The target was an acylneuraminate cytidylyltransferase family protein from Bacteroidota.

Target sequence: MKILAVIPARGGSKGIPRKNIKMLGSKPLIAYSIDVALESQLFDDIIVSTEDDEIAAVASEYGAKVPFLRRKELANDTAPTIDVLVDLLQNEMIARESYDAICLLQCTTPFRDLKEVSKAVEQFKNSNADSLVSVRKVPDHFNPHWTFERNIQGNLKIATGDKHLITRRQELPEAFYRDGSVYLTKVSVILEQKSLFGQSIAYVENKFELEVNLDTMKDWKVAENMLVQ

Starting nanobody, numbered sequentially along the chain: QVQLAESGGGLVQPGGSLRLSCSASGGSSSIRIMGWYRQAPGKQRELVASIPLGRGGITNYADSVKGRFTISRDNVEKRVYLEMNNLKPEDTAVYYCNAALGYKNYWGQGTQVTVSS

All structures and binding effects here were predicted by computation, and none was measured.

## Candidate 1: S50→D + Y103→A

With S50→D + Y103→A, the nanobody became less likely to bind, by the model. Its S50, in CDR2, had hydrogen-bonded to the backbone of target S26, while Y103, in CDR3, lay against target R112, F208 and L210. No reliable pose emerged, so neither the added charge nor the missing ring could be singled out. The starting design remained the reference, the best design so far.

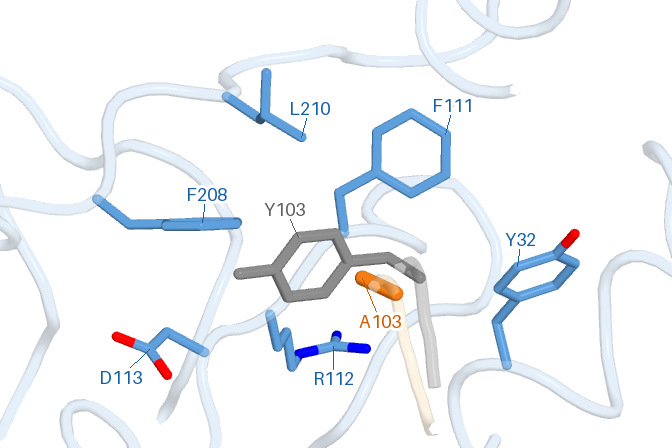
Y103→A is overlaid on the earlier pose near target R112, F208 and L210, with the old side chain gray, the new one orange and target residues blue. These views use one predicted model apiece and draw its polar contacts as dashes; the text goes by what most predictions agree on, which may be fewer bonds.

## Candidate 2: G57→V + G102→W

The model rated G57→V + G102→W less likely to bind. Both glycines had made hydrogen bonds through their backbones, G57 in CDR2 to target E61 and G102 in CDR3 to target K27. Side chains may have crowded these close approaches, though the pose was too uncertain to tell. Both glycines stayed.

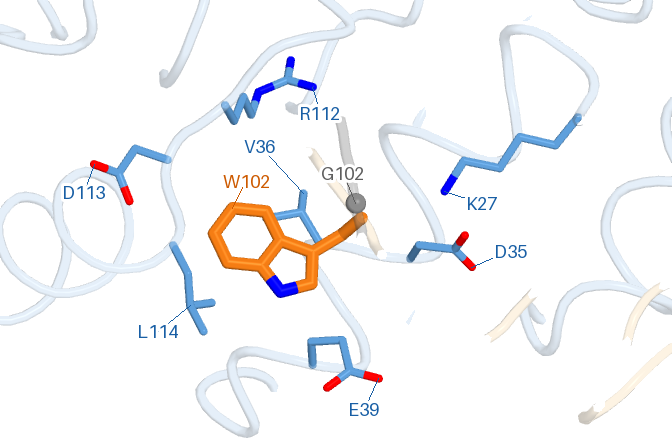
G102→W is shown with target K27, D35, E39 and R112.

## Candidate 3: R32→A + S50→D + N98→R

R32→A + S50→D + N98→R lowered the predicted chance of binding. Alanine could not keep the salt bridge from R32, in CDR1, to target D35. The other mutations put charges beside target S26, which S50 had held and N98 had only grazed. The model could not place this candidate with confidence, and it was dropped.

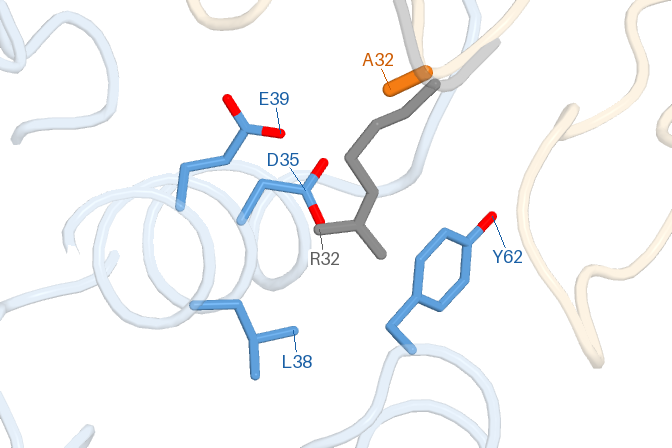
R32→A is overlaid on the earlier pose beside target D35, L38, E39 and Y62.

## Candidate 4: S30→A + Y103→R

A nanobody carrying S30→A + Y103→R was less likely to bind in the model and was set aside. S30, in CDR1, had no lasting contact to lose. Replacing Y103, however, offered a positive charge to target R112 and the hydrophobic F208 and L210. That seemed the likelier problem, although no dependable pose supported it.

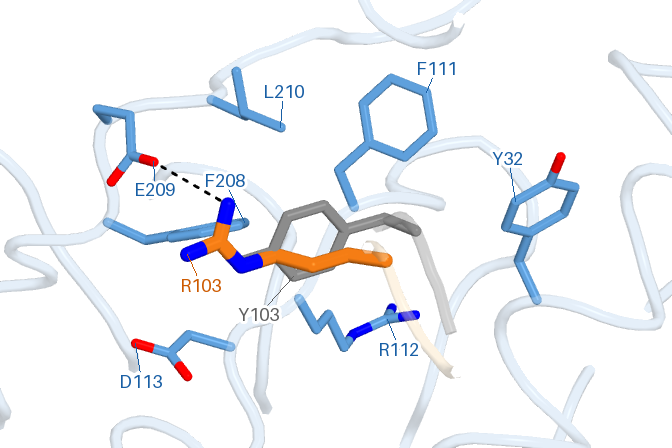
Y103→R appears among target F111, R112, F208 and L210.

## Candidate 5: G57→A + A100→F + L101→F

For G57→A + A100→F + L101→F, binding was predicted to be less likely. In CDR3, A100 had only brushed target S26 and L101 had no regular partner. Two new rings, or the loss of glycine beside target E61, might have disturbed the fit, but the placement was uncertain. The reference stood.

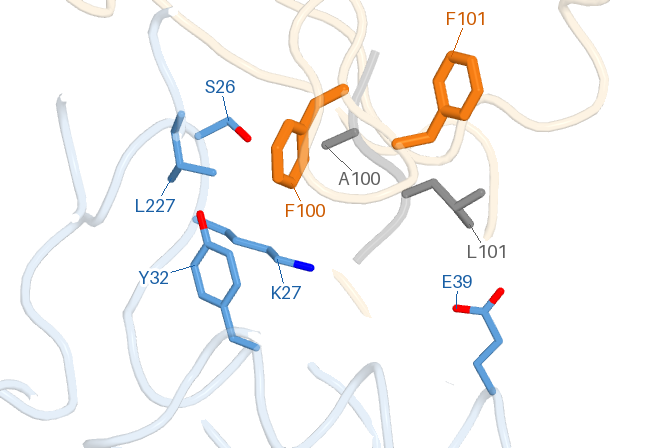
A100→F + L101→F are drawn with target S26, K27, E39 and L227.

## Candidate 6: P52→L

P52→L made the nanobody far more likely to bind, by the model. This CDR2 proline had made no consistent contact, whereas leucine rested against Y62 on a target helix, a natural partner for a hydrophobic side chain. Binder R32 also gained a hydrogen bond to that tyrosine's backbone. Together these apparently outweighed the loss of binder G57's bond to target E61. This candidate became the reference.

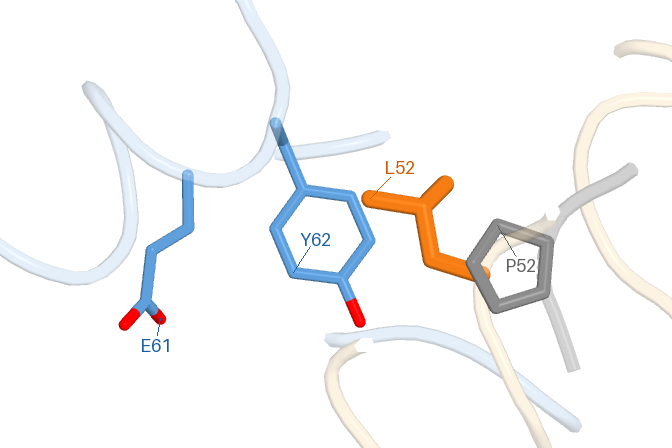
P52→L is shown beside target E61 and Y62.

## Candidate 7: S50→T

After S50→T, the model judged binding far less likely. Threonine still touched target S26 but lost serine's hydrogen bond to its backbone, and binder framework residue L47 lost contact with S26 too. The extra methyl group probably did not fit a snug site. Serine was retained.

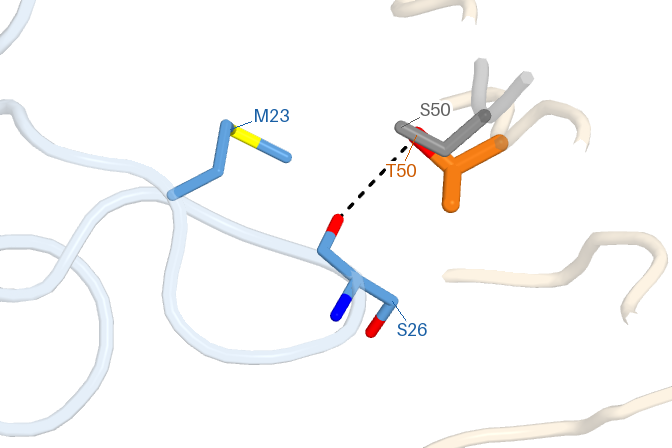
S50→T is drawn near target M23 and S26.

## Candidate 8: L52→V + N98→Y

L52→V + N98→Y came out far less likely to bind in the prediction. The shorter valine may have failed to reach target Y62, or tyrosine may have crowded target S26, which N98 had scarcely met. Without a trustworthy pose the cause stayed open, and neither mutation was kept.

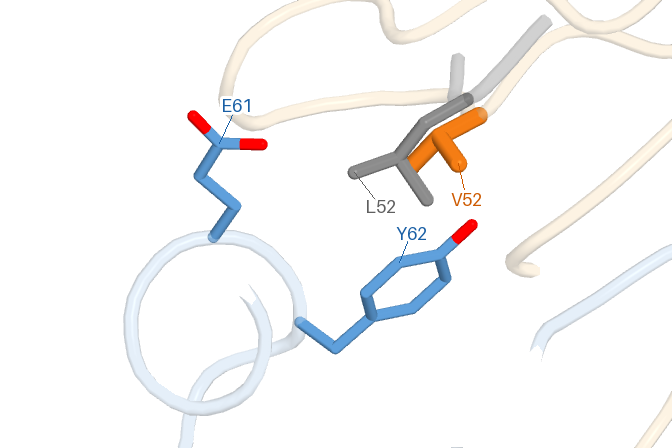
L52→V appears next to target E61 and Y62.

## Candidate 9: I58→P + L101→R

The pair I58→P + L101→R was more likely to bind, according to the model. In CDR2, proline preserved isoleucine's contacts with target E61 and Y62. In CDR3, arginine lay along target E39 and formed a salt bridge, where leucine had made only glancing contact. Charge pairing was a plausible explanation, though proline might also have stiffened its loop. Both mutations entered the reference.

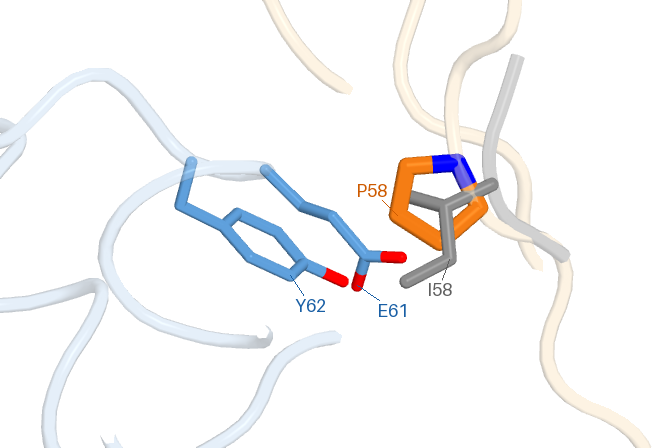
I58→P is shown with target E61 and Y62.

## Candidate 10: L52→W + P58→N + R101→Y

Predicted binding became far less likely with L52→W + P58→N + R101→Y. Both nonpolar residues touching target Y62 were replaced, one by a much larger group and one by a polar group, and the charge facing target E39 was removed. No convincing pose remained to separate these effects. The reference was unchanged.

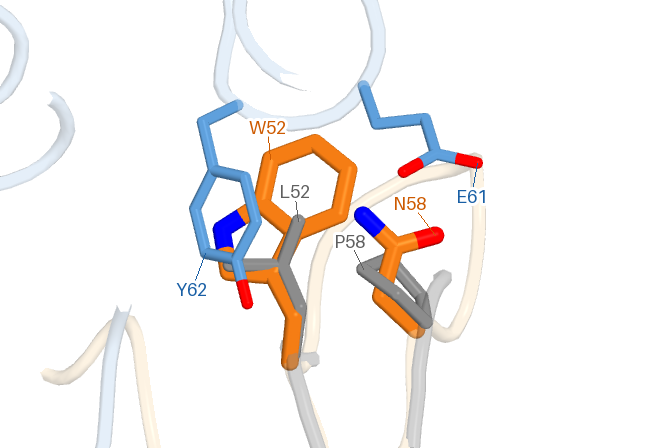
P58→N + L52→W are overlaid on the earlier pose by target E61 and Y62.

## Candidate 11: R32→Q

R32→Q left the nanobody far less likely to bind, by the model. Glutamine touched target D35 and hydrogen-bonded to target E39, but gave up both the D35 salt bridge and the bond to target Y62's backbone. A neutral amide appeared a poor substitute for arginine's charge and reach, so R32 stayed.

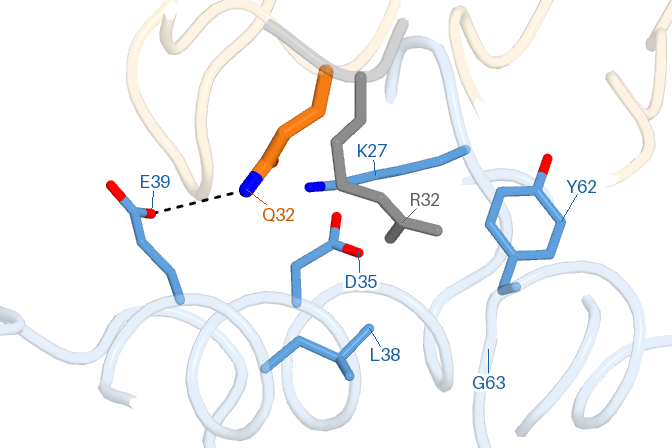
R32→Q is drawn with target D35, E39 and Y62.

## Candidate 12: R101→Y

On its own, R101→Y was predicted to be less likely to bind and was rejected. Tyrosine kept contact with target E39 but could not form the salt bridge, suggesting that the charge mattered. The decline was smaller than in candidate 10, implying an additional cost there at binder position 52, 58 or both.

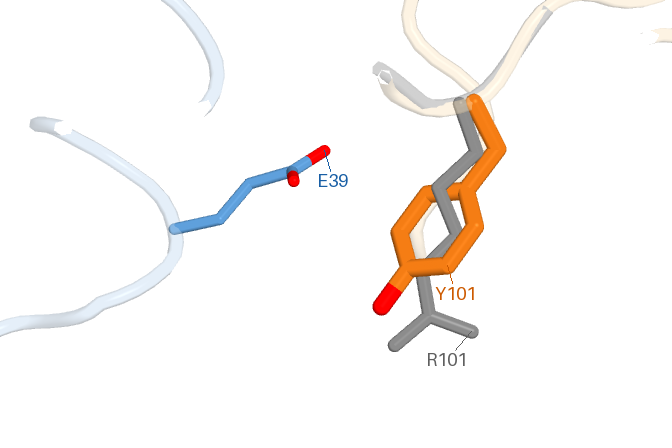
R101→Y appears beside target E39.

## Candidate 13: S30→A

With S30→A, the modelled likelihood of binding was about the same. Serine and alanine each only skimmed target E39, so the hydroxyl seemed dispensable. This pointed toward Y103→R as the trouble in candidate 4, although the reference had since changed. The mutation was not adopted.

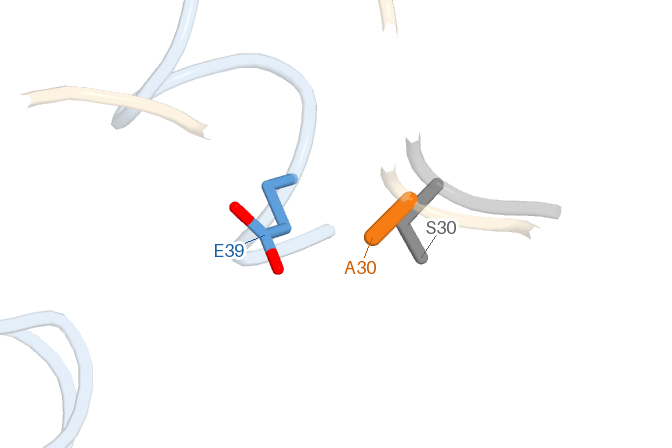
S30→A is shown near target E39.

## Candidate 14: S30→L + I33→V + G54→S

The model found S30→L + I33→V + G54→S more likely to bind. In CDR1, valine touched target S26 as well as isoleucine's partner K27, perhaps settling closer to that loop. L30 still only grazed target E39, and position 54 in CDR2 still had no stable partner. Two hydrogen bonds disappeared, from binder N60 to target Y62 and from binder N105 to target L227's backbone. The contacts thus did not clearly explain the gain, and all three mutations were carried forward together.

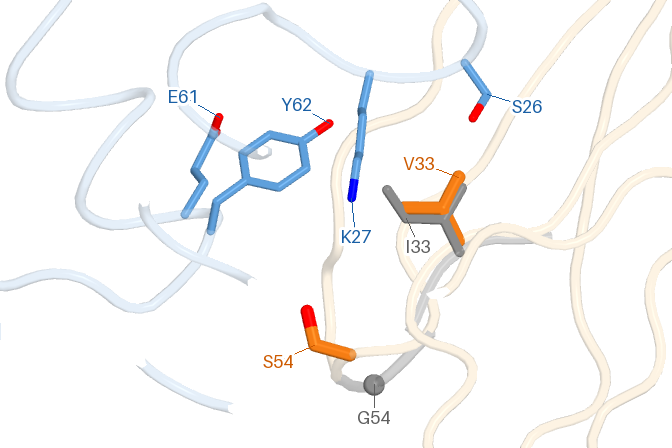
I33→V + G54→S are drawn with target S26, K27, E61 and Y62.

## Candidate 15: R32→E + V33→R + G102→A

R32→E + V33→R + G102→A was far less likely to bind, as modelled. Glutamate would have faced the like charge of target D35, and arginine that of target K27, while alanine replaced the glycine bonded to K27. Repulsion was plausible, but the model found no clear arrangement. The candidate was discarded.

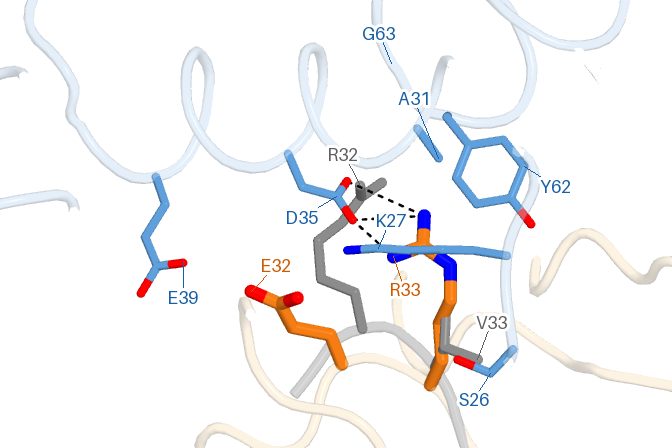
V33→R + R32→E appear near target S26, K27, D35 and Y62.

## Candidate 16: S50→R + Y103→K + N105→D

The predicted chance of binding fell sharply with S50→R + Y103→K + N105→D. Arginine replaced the small serine at target S26, and lysine replaced the ring lying against target F111, R112, F208 and L210. N105, in CDR3, had only lightly touched target S26 and L227. The pose was unresolved, leaving crowding and mismatched charge as possibilities. The reference held.

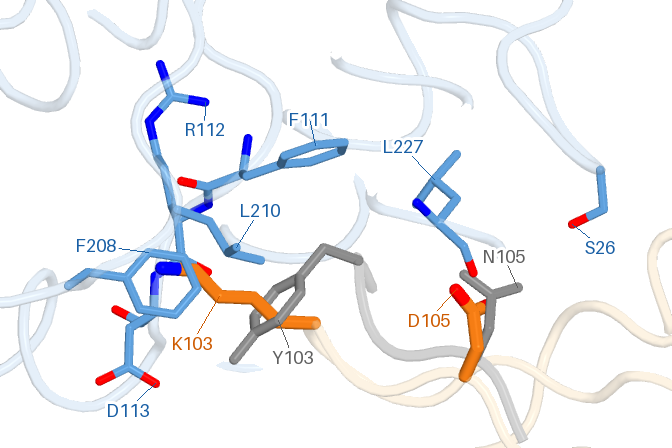
Y103→K + N105→D are overlaid on the earlier pose with target F111, R112, F208, L210 and L227.

## What the predictions favored

The best design was candidate 14, carrying S30→L + I33→V + P52→L + G54→S + I58→P + L101→R. It had a confidently modelled interface and was predicted to be far more likely to bind than the start.

Final sequence: QVQLAESGGGLVQPGGSLRLSCSASGGSSLIRVMGWYRQAPGKQRELVASILLSRGGPTNYADSVKGRFTISRDNVEKRVYLEMNNLKPEDTAVYYCNAARGYKNYWGQGTQVTVSS

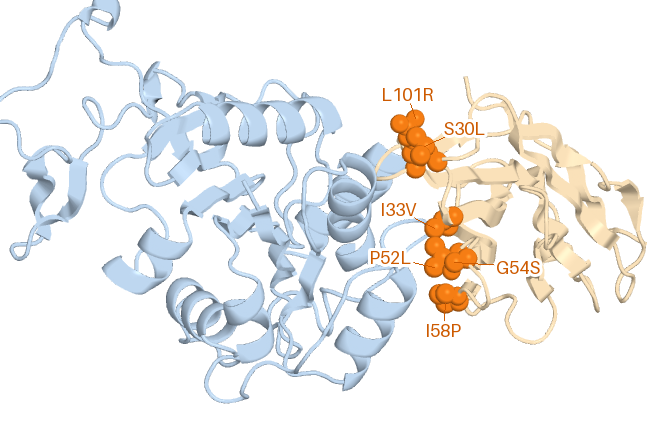
The final complex shows the target in pale blue, the binder in pale orange and the side chains changed from the start as orange spheres.

The predictions favored positive side chains opposite the target's helical acids, with binder R32 at D35 and R101 at E39. They favored nonpolar contact with target Y62, from L52 and P58. At the target's S26–K27 loop, the preferred design used compact residues: S50 and G102 for hydrogen bonds, and V33 for close contact.

The aromatic Y103 covered target F111, R112, F208 and L210, though it was never changed alone. The framework supplied untested contacts, with Y37 and L47 at target S26, N60 at M23 and W107 at V228.

The clearest things to avoid, by the model, were removing the charge at binder position 32 or 101 and enlarging S50, even by a methyl group. Replacing Y103, G57 or G102, or moving away from leucine at 52, was also disfavored, but only in combinations that left each mutation's share uncertain.